# Antibody Fv variants against a Leptospira anti-sigma factor antagonist

Target, the anti-sigma factor antagonist from Leptospira: MLIQSHRQENHLLLSIQRDVLMENSREFYQEFEKAIESSNFGKLTMDFHSVKFLDSSGIGAVIKASSALHNRGVEIFVTNLNKNLNSVFRLSGLNHILSILTLDEYLSKFPEFQNTLEA

Starting Fv, numbered sequentially along each chain: VH: QVQLVQSGAEVKKPGSSVKVSCKASGGDFSDHSSHWVRQAPGQGLEYLGYILPIFSYTNYNEKFKGRVTITADKSTSTAYMELSSLRSEDTAVYYCARAGENVSEGPLQYWGQGTMVTVSS VL: DVVMTQSPLSLPVTLGQPASISCRSSQSLEDSDGYAFLYWFQQRPGQSPRRLIYKGSNRDSGVPDRFSGSGSGTDFTLKISRVEAEDVGVYYCMQGLHDPLTFGQGTKLEIK

Co-folded model of the target and the binder:
Amino acid sequence: MLIQSHRQENHLLLSIQRDVLMENSREFYQEFEKAIESSNFGKLTMDFHSVKFLDSSGIGAVIKASSALHNRGVEIFVTNLNKNLNSVFRLSGLNHILSILTLDEYLSKFPEFQNTLEA
Amino acid sequence: QVQLVQSGAEVKKPGSSVKVSCKASGGDFSDHSSHWVRQAPGQGLEYLGYILPIFSYTNYNEKFKGRVTITADKSTSTAYMELSSLRSEDTAVYYCARAGENVSEGPLQYWGQGTMVTVSS
Amino acid sequence: DVVMTQSPLSLPVTLGQPASISCRSSQSLEDSDGYAFLYWFQQRPGQSPRRLIYKGSNRDSGVPDRFSGSGSGTDFTLKISRVEAEDVGVYYCMQGLHDPLTFGQGTKLEIK
Repeated sequence: MLIQSHRQENHLLLSIQRDVLMENSREFYQEFEKAIESSNFGKLTMDFHSVKFLDSSGIGAVIKASSALHNRGVEIFVTNLNKNLNSVFRLSGLNHILSILTLDEYLSKFPEFQNTLEA
Repeated sequence: QVQLVQSGAEVKKPGSSVKVSCKASGGDFSDHSSHWVRQAPGQGLEYLGYILPIFSYTNYNEKFKGRVTITADKSTSTAYMELSSLRSEDTAVYYCARAGENVSEGPLQYWGQGTMVTVSS
Repeated sequence: DVVMTQSPLSLPVTLGQPASISCRSSQSLEDSDGYAFLYWFQQRPGQSPRRLIYKGSNRDSGVPDRFSGSGSGTDFTLKISRVEAEDVGVYYCMQGLHDPLTFGQGTKLEIK
């Protein structure tokens, strides 16, 4: 509902389908936990193509999700941030924990997700 | 609505260490960076570094690397800054600071009251 | 480290007149999306710094509308349209894009 999962071998891509706000951040985190229930991936991408805005609860939920993955030793990527969200990620310090890539940079590194992200 | 309360003034001898605390109330402590800035008497502001408590991630100004240690205690919502091998030029007011609840507005919105550290023999 | 250079360092002004403070950085303060990571702080005598402007031009809540920020790239300006007695203090610019965060030298605003 809030998260669509796509998997290519050792790499899980989570496409976030709408803004994450105070009213849905708990539901977002519950879907995130369910999506990562499998422990057999080493890379995870969060795709923000459908996300225009995160309020403080939304960014908090993303930080919590990122912390859970970080603690499992998962390499974390983020793509398709709009201008405002890129600022928010830098100001929250997430840019030191996550690999933030433009779509072009991302698909250069992970071409196996081209059909998923450009559909 | 975030309030930052720092520990009291300290007088230290050269070569010793000081540890300043910064207790946060209001808002979420663990997922916001806690920053440290100092100001020598009559001088400008100088950045020391920060911690992001949820990741235990620290970033230090290279000028102070090796002498500064920033830590956090999530259970008490308290950040700490320790400066070692003190010199007279470390005499300054030490501030903690962090973002407000609207993280998109950036860092250093809330400031503690400052802690005077005097280094003299 | 990104060097932040303020001018003037001392700014005597007459009450009711405009004031302008310049800040120049040694590197661009815009990320790839064009947002400026430039901040302005006011420090009144004996007080902690107070943030006035975030991201180049946005006023923090409770900051009077006589304060405005502008600029892009490496050149930024803080303007006070009509200086009041309570505006006395030191003003600092800061960049928030490059590690470590760095401040300008400060501009001391005084009433003539």

All structures and changes in binding are computed predictions, not measurements.

## 1. Heavy-chain D31Y

Heavy-chain Asp31, in CDR-H1, rests against target Ile63. Replacing it with tyrosine is expected to hurt. The variant cannot be placed reliably on the target, so crowding by the larger ring is only a guess.

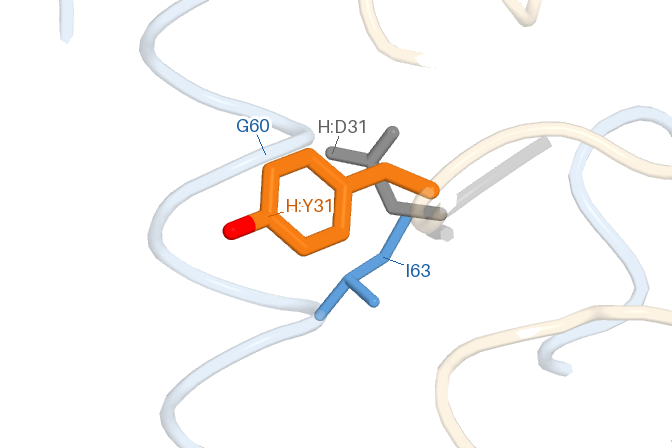
Heavy-chain D31Y overlaid on the parent pose near target Gly60 and Ile63, with the old side chain gray, the new one orange and target residues blue. Dashes in these pictures mark polar contacts in a single prediction; only those that persist from model to model count as bonds in the text.

## 2. Light-chain D33E

In CDR-L1, light-chain Asp33 touches target Lys83 and Asn86. With glutamate, the modelled interaction gets weaker. No dependable structure emerges, but since the charge is unchanged, the added length may be responsible.

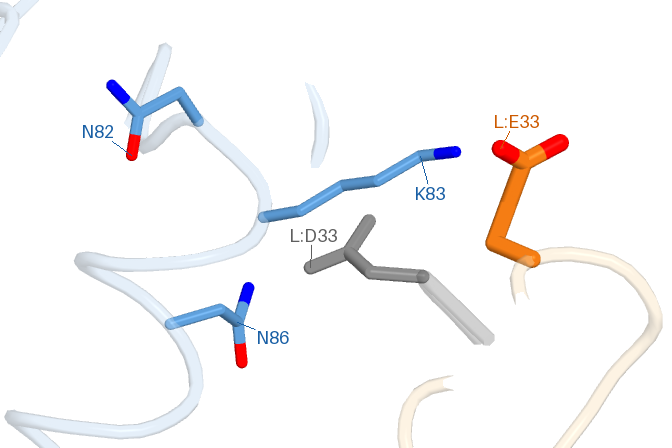
Light-chain D33E overlaid on the parent pose, with target Asn82, Lys83 and Asn86.

## 3. Heavy-chain D31N

Heavy-chain Asp31, next to target Ile63, becomes asparagine. The replacement is predicted to be beneficial and enters the parent sequence. Asn31 only grazes target Gly60 and Ile63, while heavy-chain Val103 gains contact with target Ser92. Losing the charge without adding tyrosine's bulk probably suits this nonpolar patch.

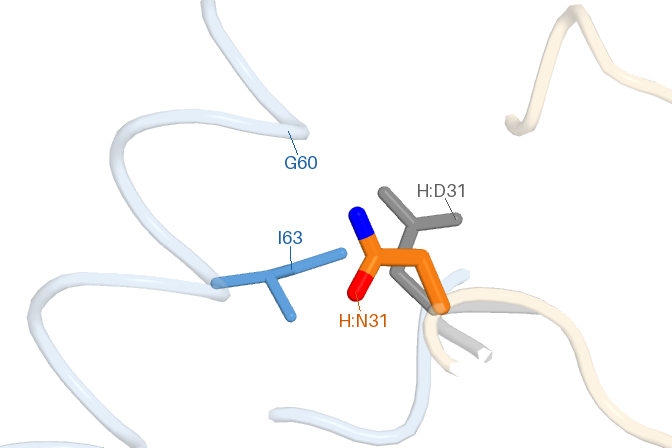
Heavy-chain D31N beside target Gly60 and Ile63.

## 4. Heavy-chain G106M

Heavy-chain Gly106, in CDR-H3, lies just within reach of target Leu91. Methionine is predicted to be strongly deleterious. The bound arrangement is uncertain; the loop may need glycine's flexibility or lack room for a long side chain.

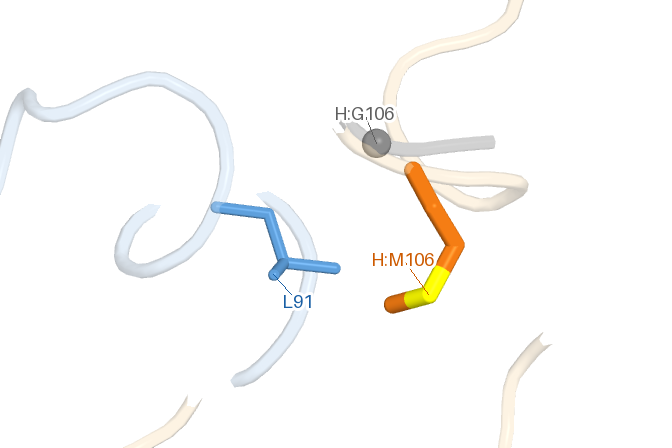
Heavy-chain G106M with target Leu91.

## 5. Heavy-chain V103F / light-chain D33Q

Heavy-chain Val103, in CDR-H3, contacts target Ile59, Leu91 and Ser92. Light-chain Asp33 meets target Lys83, with a backbone hydrogen bond. Introducing phenylalanine and glutamine, respectively, makes the modelled interaction much weaker. There is no trustworthy structure to interpret, and neither replacement can be blamed alone.

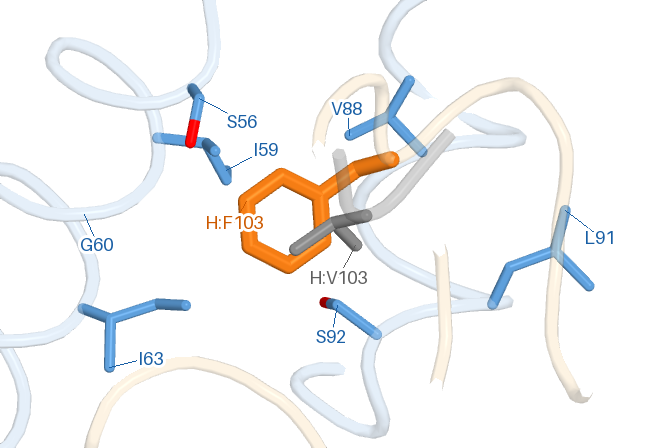
Heavy-chain V103F among target residues including Ile59, Leu91 and Ser92.

## 6. Light-chain H98Q/D99E

In CDR-L3, light-chain His98 has no lasting target contact, and Asp99 brushes target His96. The paired replacement is expected to help greatly, and both changes join the parent sequence. Light-chain Glu99 hydrogen-bonds to target His96, while Gln98 remains unengaged. Glutamate's longer reach is a plausible explanation, although this trial does not separate the two replacements.

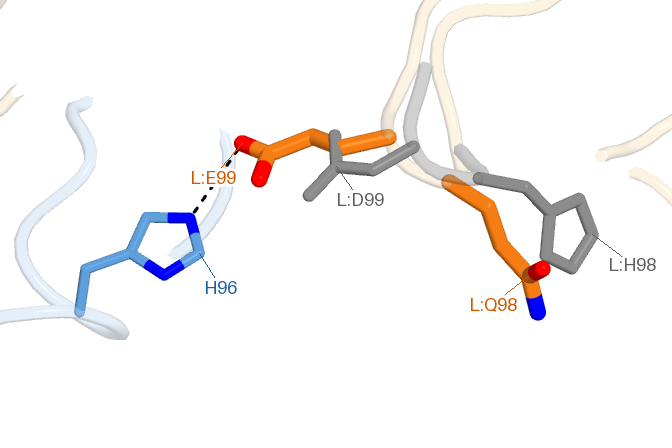
Light-chain H98Q/D99E with target His96.

## 7. Heavy-chain V103L

Leucine replaces heavy-chain Val103, which sits against target Ile59, Leu91 and Ser92. This is expected to hurt considerably. Of those contacts, leucine keeps only Ile59. Both side chains are hydrophobic, which suggests a problem of shape.

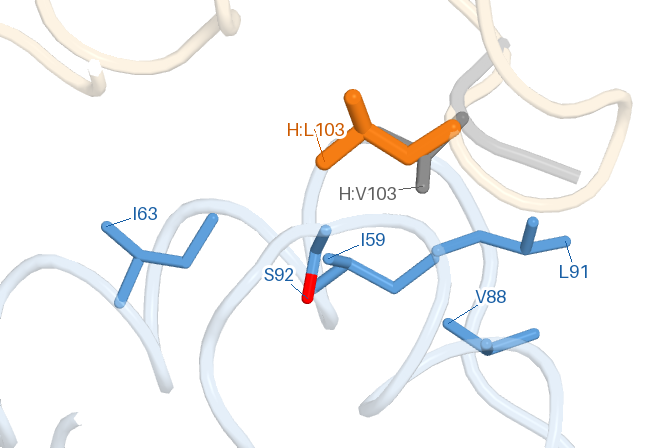
Heavy-chain V103L with target Ile59, Ile63, Val88, Leu91 and Ser92.

## 8. Heavy-chain S104E

Heavy-chain Ser104, in CDR-H3, skims target Val88 and Leu91. Glutamate is predicted to be neutral and is not kept. It makes similarly faint contacts, plus one with target Phe53, apparently finding no partner for its charge.

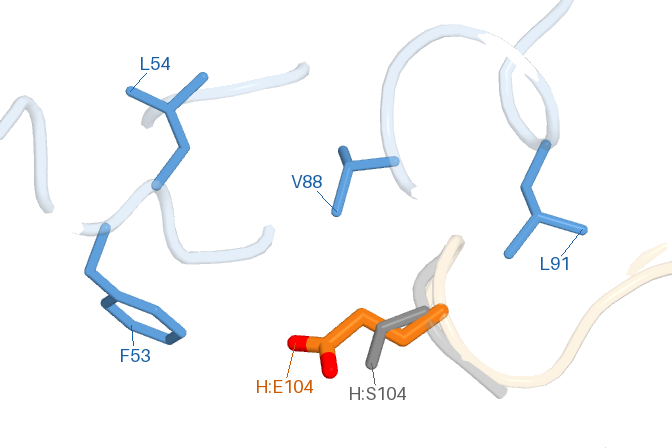
Heavy-chain S104E near target Phe53, Leu54, Val88 and Leu91.

## 9. Heavy-chain F55K

Heavy-chain Phe55, in CDR-H2, nestles among target Ile63, Ser66, Ser67, His70, Leu94 and Ile97. The modelled interaction gets far weaker with lysine. Its placement is unresolved, but a flexible, charged side chain is probably a poor substitute for a ring in this partly hydrophobic site.

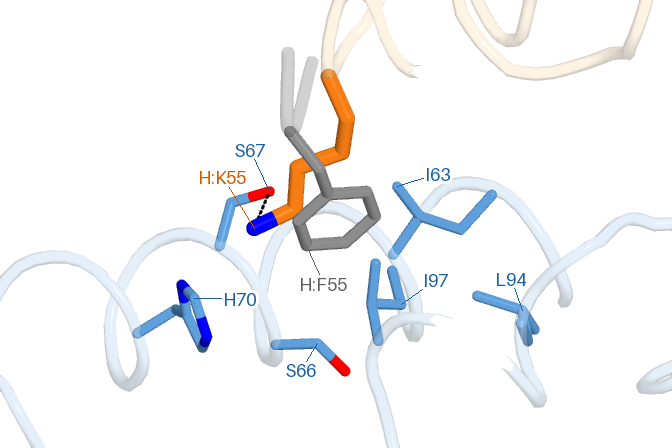
Heavy-chain F55K with target Ile63, Ser66, Ser67, His70, Leu94 and Ile97.

## 10. Heavy-chain S33L

Heavy-chain Ser33, in CDR-H1, makes no consistent target contact. Leucine is predicted to be strongly beneficial and is carried forward. It lightly touches target Leu91, Ser92 and Gly93, and light-chain Asp31 gains a salt bridge to target Arg90. Heavy-chain Phe55 and Val103 lose contact with target Ile63 and Ile59, respectively. Leucine may fill a gap and shift how the Fv sits, since its own contacts seem too slight to explain the effect.

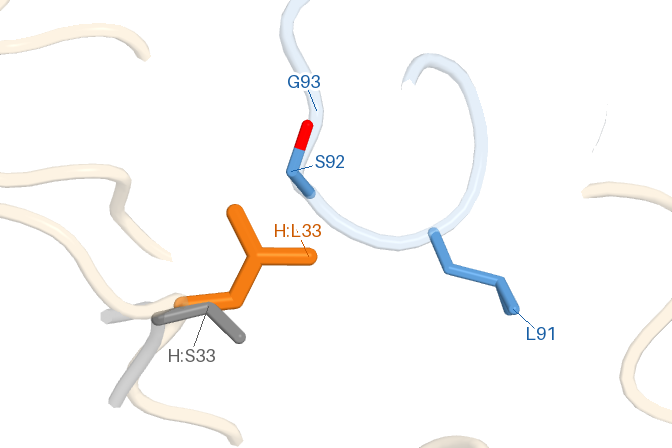
Heavy-chain S33L beside target Leu91, Ser92 and Gly93.

## 11. Light-chain D33Y

Light-chain Asp33 now leans on target Lys83. Tyrosine leaves the modelled interaction about the same, so the parent sequence stands. Tyr33 keeps that contact and hydrogen-bonds to target Asn86, while light-chain Tyr35 meets target Ser87. The salt bridge from light-chain Asp31 to target Arg90 disappears, perhaps cancelling these gains.

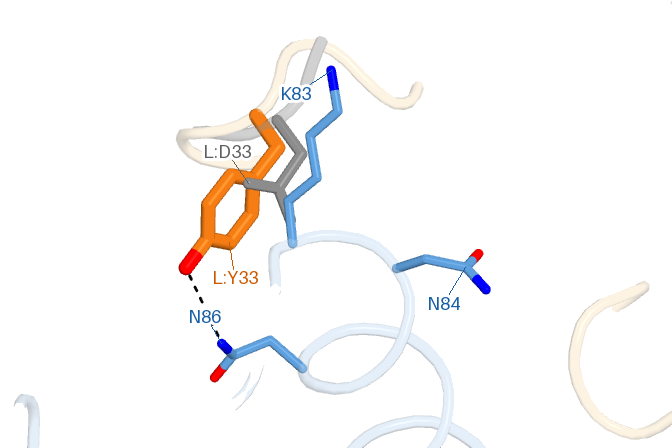
Light-chain D33Y with target Lys83, Asn84 and Asn86.

## 12. Light-chain F37H

Light-chain Phe37, in CDR-L1, lies against target Leu91. Histidine is expected to help and joins the parent sequence. It preserves that contact and adds a hydrogen bond to target Arg90. Light-chain Asp31 gains a hydrogen bond to target Ser87, light-chain Ser32 takes over from Asp33 against target Lys83, and heavy-chain Leu33 settles onto target Ser92. A polar ring likely suits this boundary between nonpolar and charged surface.

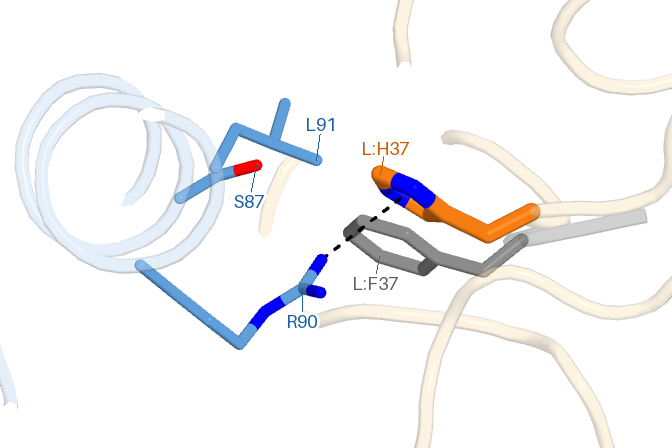
Light-chain F37H with target Ser87, Arg90 and Leu91.

## 13. Heavy-chain V103W

Heavy-chain Val103 currently contacts target Leu91 and Ser92. Tryptophan is predicted to be neutral, and valine stays. The ring reaches target Ser56, Ile59, Ile63 and Ser92, and heavy-chain Glu101 gains a backbone hydrogen bond to target Ser56. These additions may offset the loss of target Leu91, compensation that leucine lacks in trial 7, though with a different parent sequence.

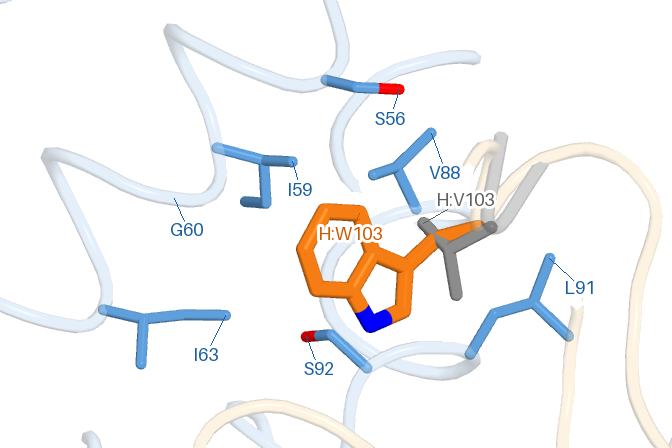
Heavy-chain V103W among target residues including Ser56, Ile59, Ile63, Leu91 and Ser92.

## 14. Heavy-chain E101L

Heavy-chain Glu101, in CDR-H3, has only a glancing contact with target Ser56. Leucine is expected to make little difference and is not adopted. Its contact is equally marginal, suggesting that neither side chain contributes much.

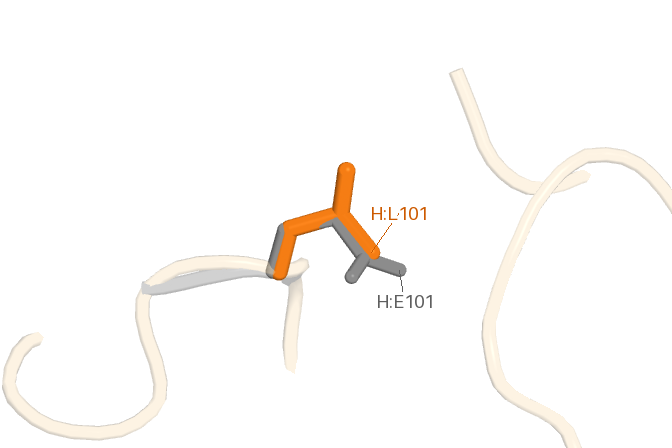
Heavy-chain E101L, with no target residue near enough to draw.

## 15. Light-chain E99Y

Light-chain Glu99 hydrogen-bonds to target His96. Tyrosine here is predicted to be deleterious. It holds no stable contact with the target, so the missing hydrogen bond is the likely cost.

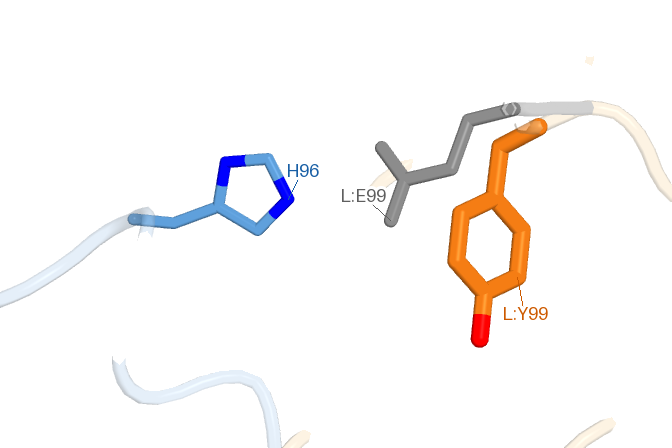
Light-chain E99Y with target His96.

## 16. Heavy-chain F55M

Heavy-chain Phe55 now touches target Ser66, Ser67, His70, Leu94 and Ile97. With methionine, the modelled interaction gets weaker. The new side chain keeps all but Leu94. Heavy-chain Leu52, Ile54 and Val103 also lose contacts, while heavy-chain Leu33 and light-chain Ser32 and Glu99 gain some. Methionine probably matches the site's chemistry better than lysine, but fills it less well than a rigid ring.

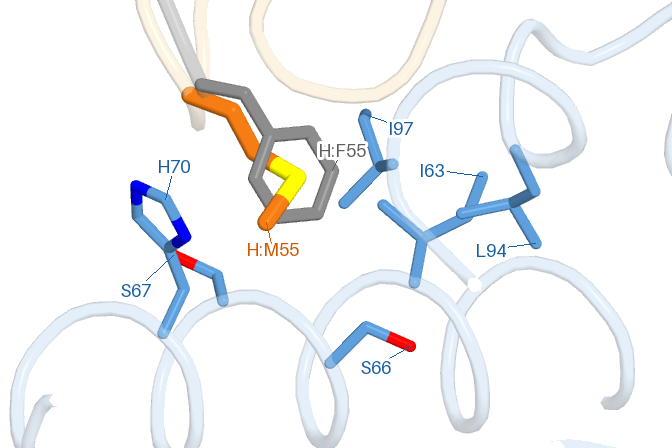
Heavy-chain F55M with target Ile63, Ser66, Ser67, His70, Leu94 and Ile97.

## The final design and the target's preferences

The best design, from trial 12, combines heavy-chain D31N/S33L with light-chain F37H/H98Q/D99E. Its modelled interaction is much stronger than that of the starting Fv, and its interface is predicted with confidence.

Final Fv: VH: QVQLVQSGAEVKKPGSSVKVSCKASGGDFSNHLSHWVRQAPGQGLEYLGYILPIFSYTNYNEKFKGRVTITADKSTSTAYMELSSLRSEDTAVYYCARAGENVSEGPLQYWGQGTMVTVSS VL: DVVMTQSPLSLPVTLGQPASISCRSSQSLEDSDGYAHLYWFQQRPGQSPRRLIYKGSNRDSGVPDRFSGSGSGTDFTLKISRVEAEDVGVYYCMQGLQEPLTFGQGTKLEIK

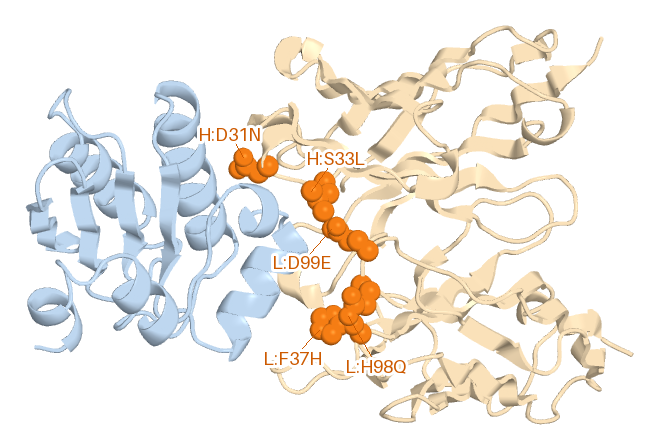
The whole final complex, with the target pale blue, the binder pale orange and side chains that differ from the start as orange spheres.

On the heavy chain, the predictions favor mostly nonpolar side chains of suitable shape: an aromatic ring at 55 against target Leu94 and Ile97, leucine at 33 beside target Ser92, and a small, uncharged amide at 31 near target Ile63. Valine suits position 103, against target Leu91 and Ser92, although tryptophan is tolerated.

On the light chain, they favor polar partners: histidine at 37 for target Arg90, and glutamate at 99, introduced together with Gln98, for target His96. Light-chain Asp31 also pairs with target Arg90, and heavy-chain Tyr50 and Tyr57 hydrogen-bond to target His96, though no trial varies these binder residues.

The predictions argue against heavy-chain D31Y, F55K, F55M, V103L and G106M, light-chain D33E and E99Y, and the pair heavy-chain V103F / light-chain D33Q. Larger side chains that add contacts while giving up others, as in heavy-chain V103W and light-chain D33Y, bring no predicted gain.